Biochemist: The target is the head decoration protein: MTYVEELQGVHYDELIGGTAVTPIIKNVTLSGVTKDTDLARGTLLALAPTTGKYSVLVKPTGTANDTMIAKAVLAKAVHQDGSGDLVVPVYIAGMFNREKLIVPAEDTVEVHEEELRDVGIYLTSVKA

The starting binder is an antibody Fv, with chains VH and VL: VH: QITLKESGPTLVKPTQTLTLTCTVSGFDLTKYQVHWIRQPPGKALEWLGVIYWYGIADYNAAFMSRLTITKDNSKNQVVLTMNNMDPVDTATYYCARVDTKPNYFAYWGQGTLVTVSS VL: DIQMTQSPSSLSASVGDRVTITCKASQDIRNYLAWYQQKPGKAPKLLIYDASNRFTGVPDRFSGSGYGTDFTFTISSLQPEDIATYFCQQNYGAPITFGQGTKLEIK

Modelled complex:
């Protein structure tokens, strides 16, 4: 978790990119994940303000005025083996290495950087 | 090399259900969205819908009551199902993928003509 | 839905001619417009995206311009292999919609 790189014997996945902002985790409802889907730690998530449920970020087609706004980072890998909503841990604040965040191939992390900053999620880099 | 190929029946009777399969290669279906687009003979292309990378679909409202798009990532297949076919649904059906830039269709299948008649 | 209206519906030109095709959107679509080439029995090929940018590998005789509702596609010097139908597509609003096409023939 936070400060993993400073602990002996702890595996480090390089998602957390710094300590200037403390990571904050909460459990949220994630909707719209179909059976047999695997989502990796670091997947960007959007929030539907009308339902309070999170969803996986996509690049919408033909919706130039309606964009998905990234609000959270999936904290733990998830497998949907059934139907319905999942309860998952997400980071709602912290510093994360941009190279370890997951967006659709049609999108980039850079497009979401400002909106993530607005909620207290700051992007860093593993590369100098 | 990125390829998409449509397969399925070429003749369907009115009221029957059409099922078409798009088989893809050269890209990771778990990371890219795939679209279905059709072209009636001599007419403009019509966008039908999209299936997003994580498995949720979005549809053109004109078709959404009878259209379902699903996929099987392990088989590299995207499946279009359209209920209650009518002769006006006669068209060449394409699957297509956008490039990583703005959502425009850079990669198309060869298309398959589906005729709806008695 | 956003309607895309092309003109002319067909045209005939000689090799070397400058060819111009227009596309009009029923509402402001900013620059979210593409142009495609489609030869008989083939899938469309993307030529121009965001109104004016050539897609990878597209010859520089193909160009596009416009913003808002009025868009123009130009072939600066027509070649024999340019026989095709050309059409526009908007990606500003759902659903994505296409122009009806302009059939280009060579005299």
């Amino acid at each position: 978790m936070t400060y993993v790189e400073e602990l002996q014997g702890v595996h480090y996945d390089e998602l957390i990119g710094g300590t200037a902002v403390t990571p904050i985790i909460k459990n949220v409802t994630l909707s719209g994940v179909t059976k047999d889907t695997d989502l990796a730690r670091g997947t960007l998530l959007a929030l539907a303000p009308t339902t309070g449920k999170y969803s996986v970020l996509v690049k919408p087609t033909g919706t130039a005025n309606d964009t998905m706004i990234a609000k959270a980072v999936l904290a733990k890998a998830v497998h949907q083996d059934g139907s319905g909503d999942l309860v998952v841990p997400v980071y709602i604040a912290g510093m994360f290495n941009r190279e370890k965040l997951i967006v659709p191939a049609e999108d980039t992390v850079e497009v979401h950087e400002e909106e993530l900053r607005d909620v207290g999620i700051y992007l860093t880099s593993v590369k100098a | 090399q990125i390829t998409l190929k449509e397969s399925g029946p070429t003749l369907v009777k009115p009221t029957q259900t059409l099922t078409l399969t798009c088989t893809v290669s050269g890209f990771d279906l778990t990371k890219y969205q795939v679209h279905w687009i059709r072209q009636p003979p001599g007419k403009a292309l019509e966008w039908l819908g999209v299936i997003y990378w994580y498995g949720i679909a979005d549809y053109n409202a004109a078709f959404m009551s009878r259209l379902t798009i699903t996929k099987d990532n392990s088989k590299n297949q995207v499946v279009l199902t359209m209920n209650n076919m009518d002769p006006v649904d006669t068209a060449t059906y394409y699957c297509a993928r956008v490039d990583t830039k703005p959502n425009y269709f850079a990669y198309w299948g060869q298309g398959t003509l589906v005729t709806v008649s008695s | 839905d956003i309607q895309m209206t092309q003109s002319p519906s067909s045209l005939s030109a000689s090799v070397g001619d400058r060819v111009t095709i227009t596309c009009k959107a029923s509402q402001d679509i900013r620059n979210y417009l593409a142009w495609y080439q489609q030869k008989p029995g083939k899938a469309p090929k993307l030529l121009i995206y965001d109104a004016s940018n050539r897609f990878t590998g597209v010859p520089d005789r193909f160009s596009g311009s416009g913003y808002g509702t009025d868009f123009t596609f130009t072939i600066s010097s027509l070649q024999p292999e340019d026989i095709a139908t050309y059409f526009c597509q908007q990606n500003y609003g759902a659903p994505i919609t296409f122009g009806q096409g302009t059939k280009l023939e060579i005299k």

Where do they meet?

Structural biologist: Mostly on target loops, around Val58 to Asn65 and Pro104 to Glu106, with neighbouring strands supplying Thr43 and Val56. Numbering runs sequentially along each chain, not by an antibody scheme. All structures and binding effects here are inferred by computation, not measured.

Biochemist: Each trial faces the incumbent, the best design so far. What does VH Q33W do?

Structural biologist: It is expected to hurt. VH Gln33 hydrogen-bonds to target Thr61 and lies against Glu106, which it also bonds through its backbone. With tryptophan, the binder has no reliable placement. The large ring probably fits this polar spot poorly.

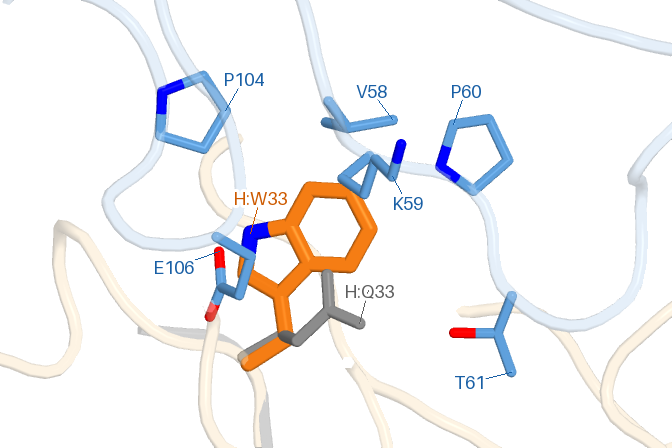
VH Q33W overlaid on the earlier pose, with the old side chain gray, the new one orange, and target residues including Thr61 and Glu106 blue. Throughout, dashed lines are the polar contacts of just the one model drawn; some don't hold up in repeat predictions, and the text doesn't count them.

Biochemist: And VH W53K?

Structural biologist: The predicted effect is negative. VH Trp53 rests against target Leu39, Thr43, Val56 and Pro104, and hydrogen-bonds to the backbone of Leu57. Lysine leaves the pose uncertain, plausibly because a flexible, charged chain cannot cover that largely nonpolar patch.

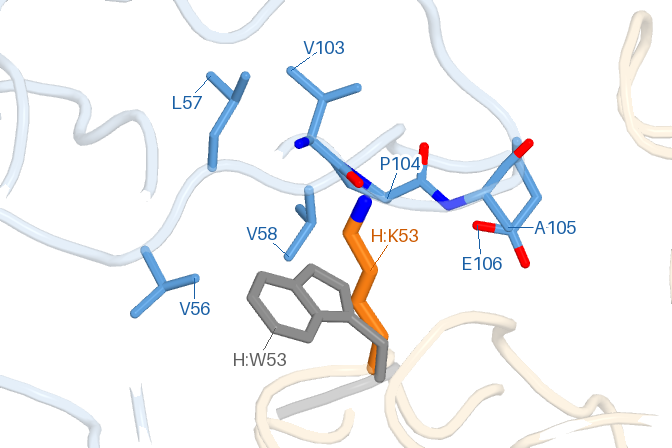
VH W53K overlaid on the earlier pose, near target Val56, Leu57 and Pro104.

Biochemist: What about VH Q33N?

Structural biologist: That is expected to reduce affinity. Glutamine's contacts with target Thr61 and Glu106 give way to an unsettled complex. Asparagine keeps the amide but is one carbon shorter, so reach may matter as much as polarity.

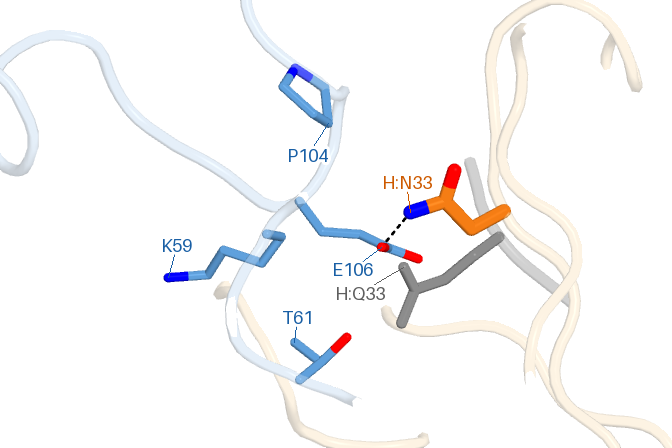
VH Q33N beside target Lys59, Thr61 and Glu106.

Biochemist: How does VH Y54R fare?

Structural biologist: It is predicted to be harmful. VH Tyr54 lies on target Val56 and Val58, while its backbone hydrogen-bonds to Thr37. No dependable arrangement emerges with arginine. The two valines likely suit an aromatic ring better than a charged group.

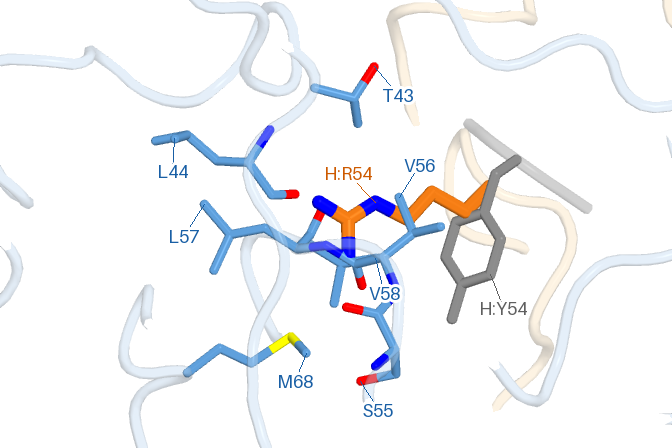
VH Y54R overlaid on the earlier pose, near target Val56 and Val58.

Biochemist: What happens with VH Y52W?

Structural biologist: The modelled interface deteriorates. VH Tyr52 sits against target Val58 and Pro60, whereas the tryptophan variant cannot be placed with confidence. Being aromatic is apparently not enough, and the wider ring may not fit.

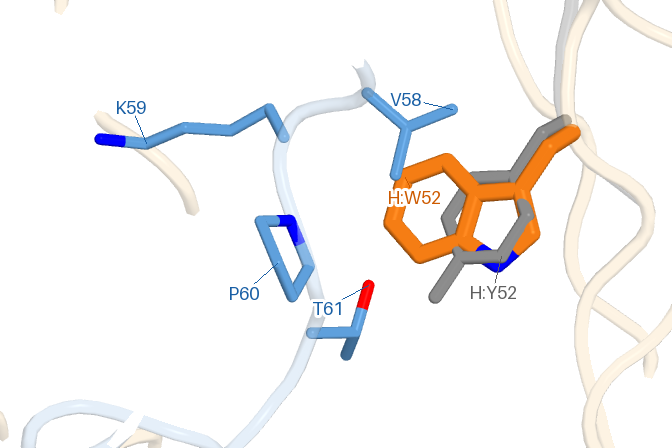
VH Y52W overlaid on the earlier pose, near target Val58 and Pro60.

Biochemist: And VH K31Y?

Structural biologist: This replacement is expected to hurt, so the start remains the incumbent. VH Lys31 shares a backbone-to-backbone hydrogen bond with target Ala105, and the pose becomes doubtful with tyrosine. Either residue could make that bond, so the contacts do not explain the result.

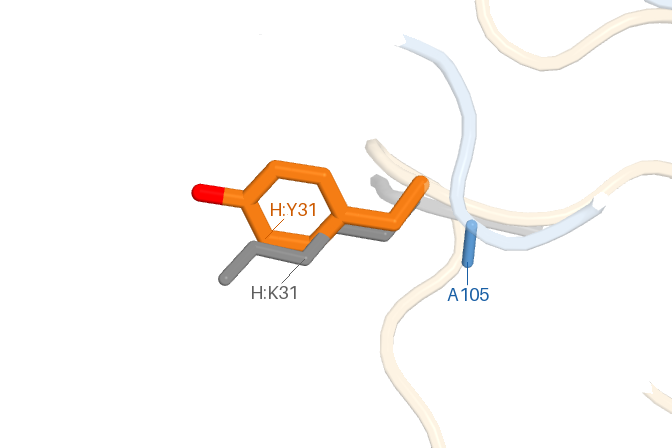
VH K31Y overlaid on the earlier pose, near target Ala105.

Biochemist: What does VH I56G do?

Structural biologist: It is expected to help, and the variant becomes the incumbent. VH Ile56 leans on target Gly32, while glycine only grazes Gly32 and Thr34. VH Tyr52 also loses its contact with target Pro60, and VH Trp53 with Leu39. Those losses do not explain a gain, though removing a branched side chain may ease crowding or let the loop relax.

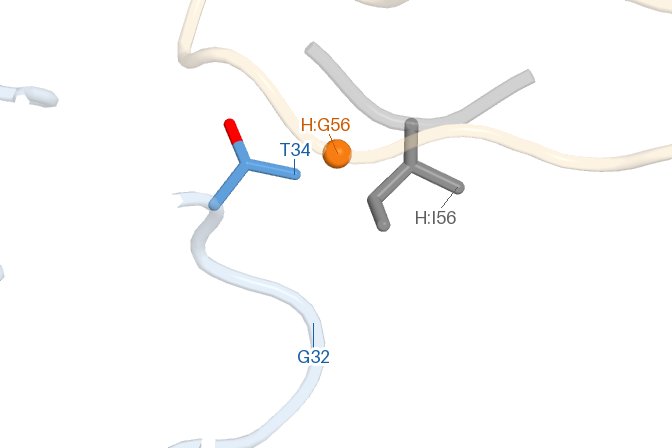
VH I56G beside target Gly32 and Thr34.

Biochemist: On that incumbent, what about VL A94N?

Structural biologist: It is predicted to be harmless but no help, so alanine stays. VL Ala94 makes a backbone-to-backbone hydrogen bond with target Gly62. Asparagine loses it and merely brushes Thr61, suggesting that this bond is dispensable.

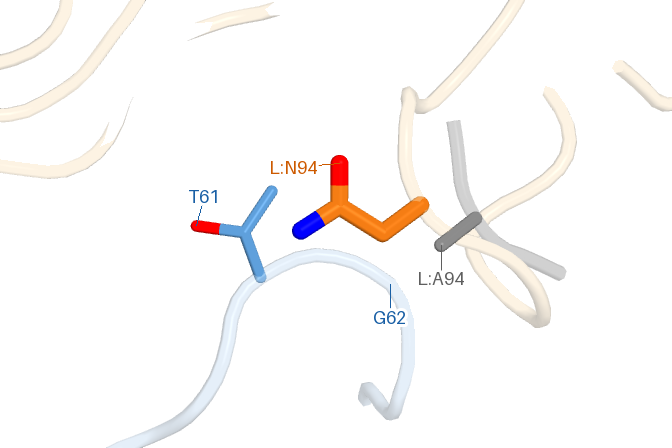
VL A94N beside target Thr61 and Gly62.

Biochemist: How does VH W53E fare?

Structural biologist: It is expected to reduce affinity sharply. In the incumbent, VH Trp53 covers target Thr43, Val56, Ile102 and Pro104 and still bonds to the Leu57 backbone. Glutamate yields no trustworthy pose. Burying a carboxylate there would probably strip away its water with little in return.

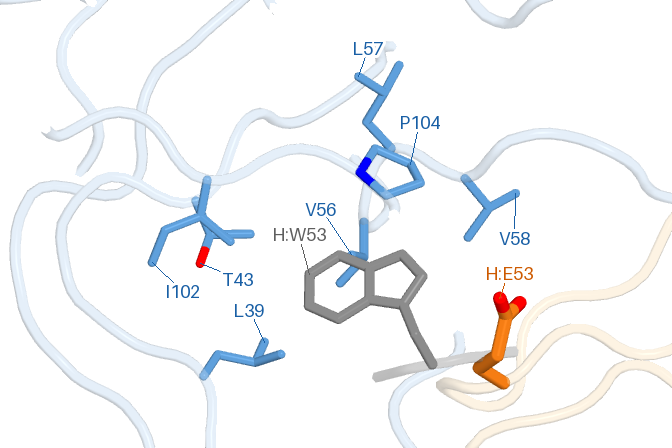
VH W53E beside target Thr43, Val56, Ile102 and Pro104.

Biochemist: And VL R30W?

Structural biologist: The predicted effect is neutral, and the incumbent stands. Neither arginine nor tryptophan keeps a consistent contact with the target, which may be why such different side chains are interchangeable.

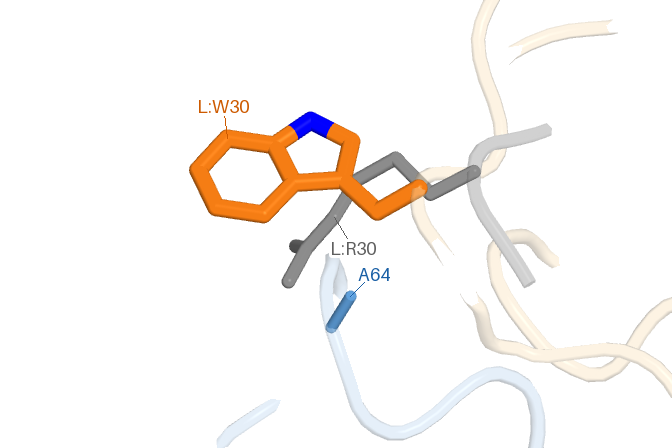
VL R30W shown with target Ala64.

Biochemist: What happens with VH W53V?

Structural biologist: The modelled interface deteriorates badly. Tryptophan spans target Thr43, Val56, Ile102 and Pro104, but with valine the binder's position is unresolved. Although nonpolar, valine is presumably too small for that patch, and its side chain cannot hydrogen-bond to Leu57.

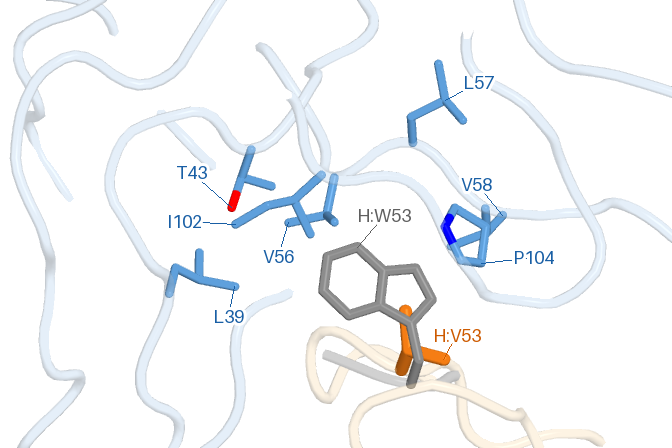
VH W53V overlaid on the earlier pose, near target Val56, Leu57 and Ile102.

Biochemist: What about VH V98L?

Structural biologist: It is expected to enhance affinity and is carried forward. VH Val98 scarcely reaches target Glu106, whereas leucine settles against it. The extra carbon seems to close a gap, and even glutamate offers nonpolar methylene groups to lean on. The gain comes despite VH His35 losing contact with target Thr61.

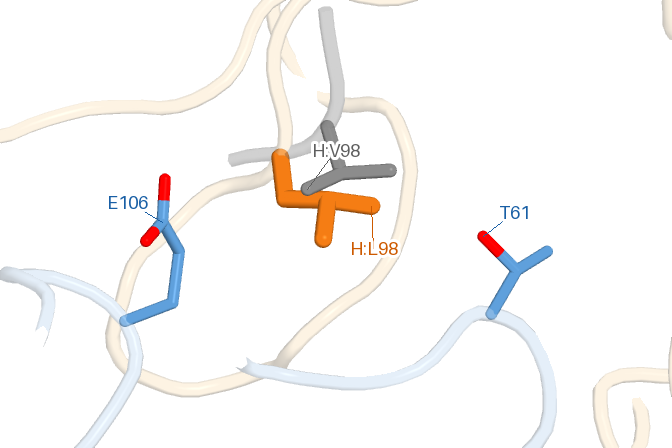
VH V98L beside target Thr61 and Glu106.

Biochemist: And VL I96L?

Structural biologist: The modelled interface improves, so this joins the incumbent too. Both isoleucine and leucine rest on target Thr61, but now VL Ala94 does as well. Moving the side chain's branch outward may let the loop fit more closely around the threonine.

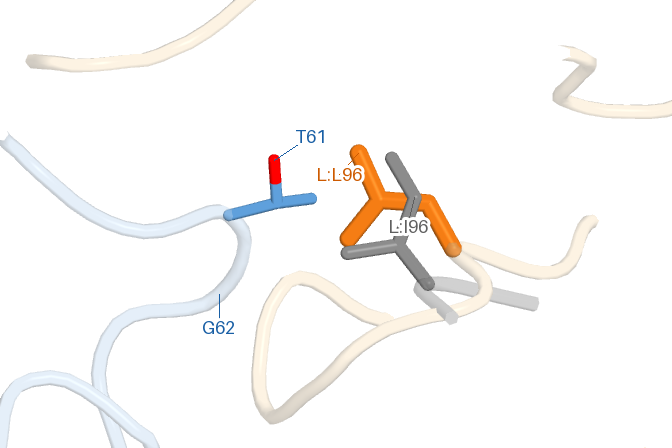
VL I96L beside target Thr61 and Gly62.

Biochemist: What does VL G93D do?

Structural biologist: It is expected to make little difference and is not kept. VL Gly93 has only glancing contact with target Thr61, Gly62 and Asn65, and aspartate skims just Thr61 and Gly62. The added charge appears to find no useful partner.

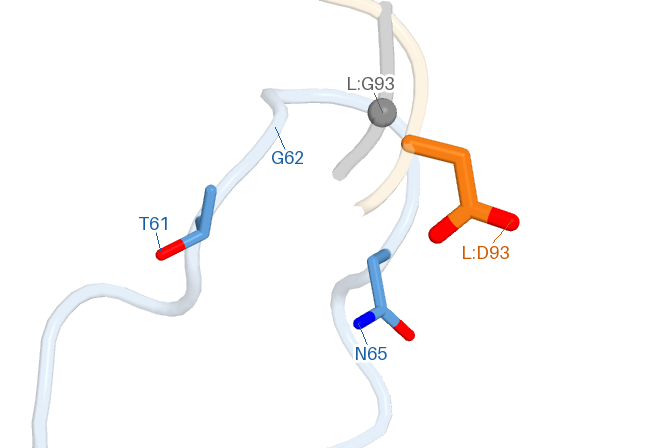
VL G93D beside target Thr61, Gly62 and Asn65.

Biochemist: How does VH W53L fare?

Structural biologist: It is predicted to be very harmful. Tryptophan's contacts with target Thr43, Val56, Ile102 and Pro104 give way to an uncertain pose. Leucine lacks both the broad ring and the NH that can bond to the Leu57 backbone, and these trials cannot separate the two losses.

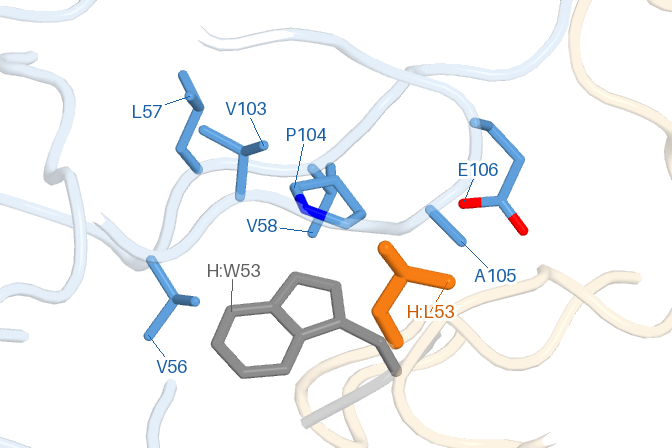
VH W53L overlaid on the earlier pose, near target Val56, Leu57 and Pro104.

Biochemist: Which design comes out best overall?

Structural biologist: The one with VH I56G/V98L and VL I96L, predicted to be far better than the start: VH: QITLKESGPTLVKPTQTLTLTCTVSGFDLTKYQVHWIRQPPGKALEWLGVIYWYGGADYNAAFMSRLTITKDNSKNQVVLTMNNMDPVDTATYYCARLDTKPNYFAYWGQGTLVTVSS VL: DIQMTQSPSSLSASVGDRVTITCKASQDIRNYLAWYQQKPGKAPKLLIYDASNRFTGVPDRFSGSGYGTDFTFTISSLQPEDIATYFCQQNYGAPLTFGQGTKLEIK

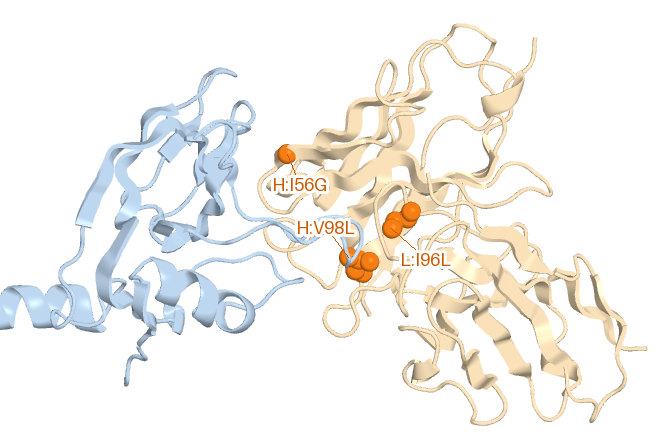
The final complex, with the target pale blue, the binder pale orange, and side chains that differ from the start as orange spheres.

Biochemist: So what does this target want from a binder?

Structural biologist: The predictions favor an aromatic cluster on its nonpolar patch. VH Trp53 covers target Thr43, Val56, Ile102 and Pro104 and bonds to the Leu57 backbone, flanked by VH Tyr52 on target Val58 and VH Tyr54 on target Val56 and Val58. They also favor the long amide of VH Gln33, which in the final model bonds to the backbone of target Lys59 while the residue keeps its hold on Glu106.

Around that core, the preference is for glycine at VH 56, leucine at VH 98 against target Glu106, and leucine at VL 96 against target Thr61. Backbone hydrogen bonds add support, from VH Lys31 to target Ala105 and from VL Asn91 and Tyr92 to the target's Thr63 and Ala64 stretch.

The predictions argue against charged or smaller aliphatic residues at VH 53, arginine at VH 54, tryptophan at VH 52, a shorter or much bulkier residue at VH 33, and tyrosine at VH 31. VL 30, 93 and 94 tolerate the replacements tried without benefiting. What the predictions reward is keeping the aromatic and polar core while adjusting the size and shape of its neighbours.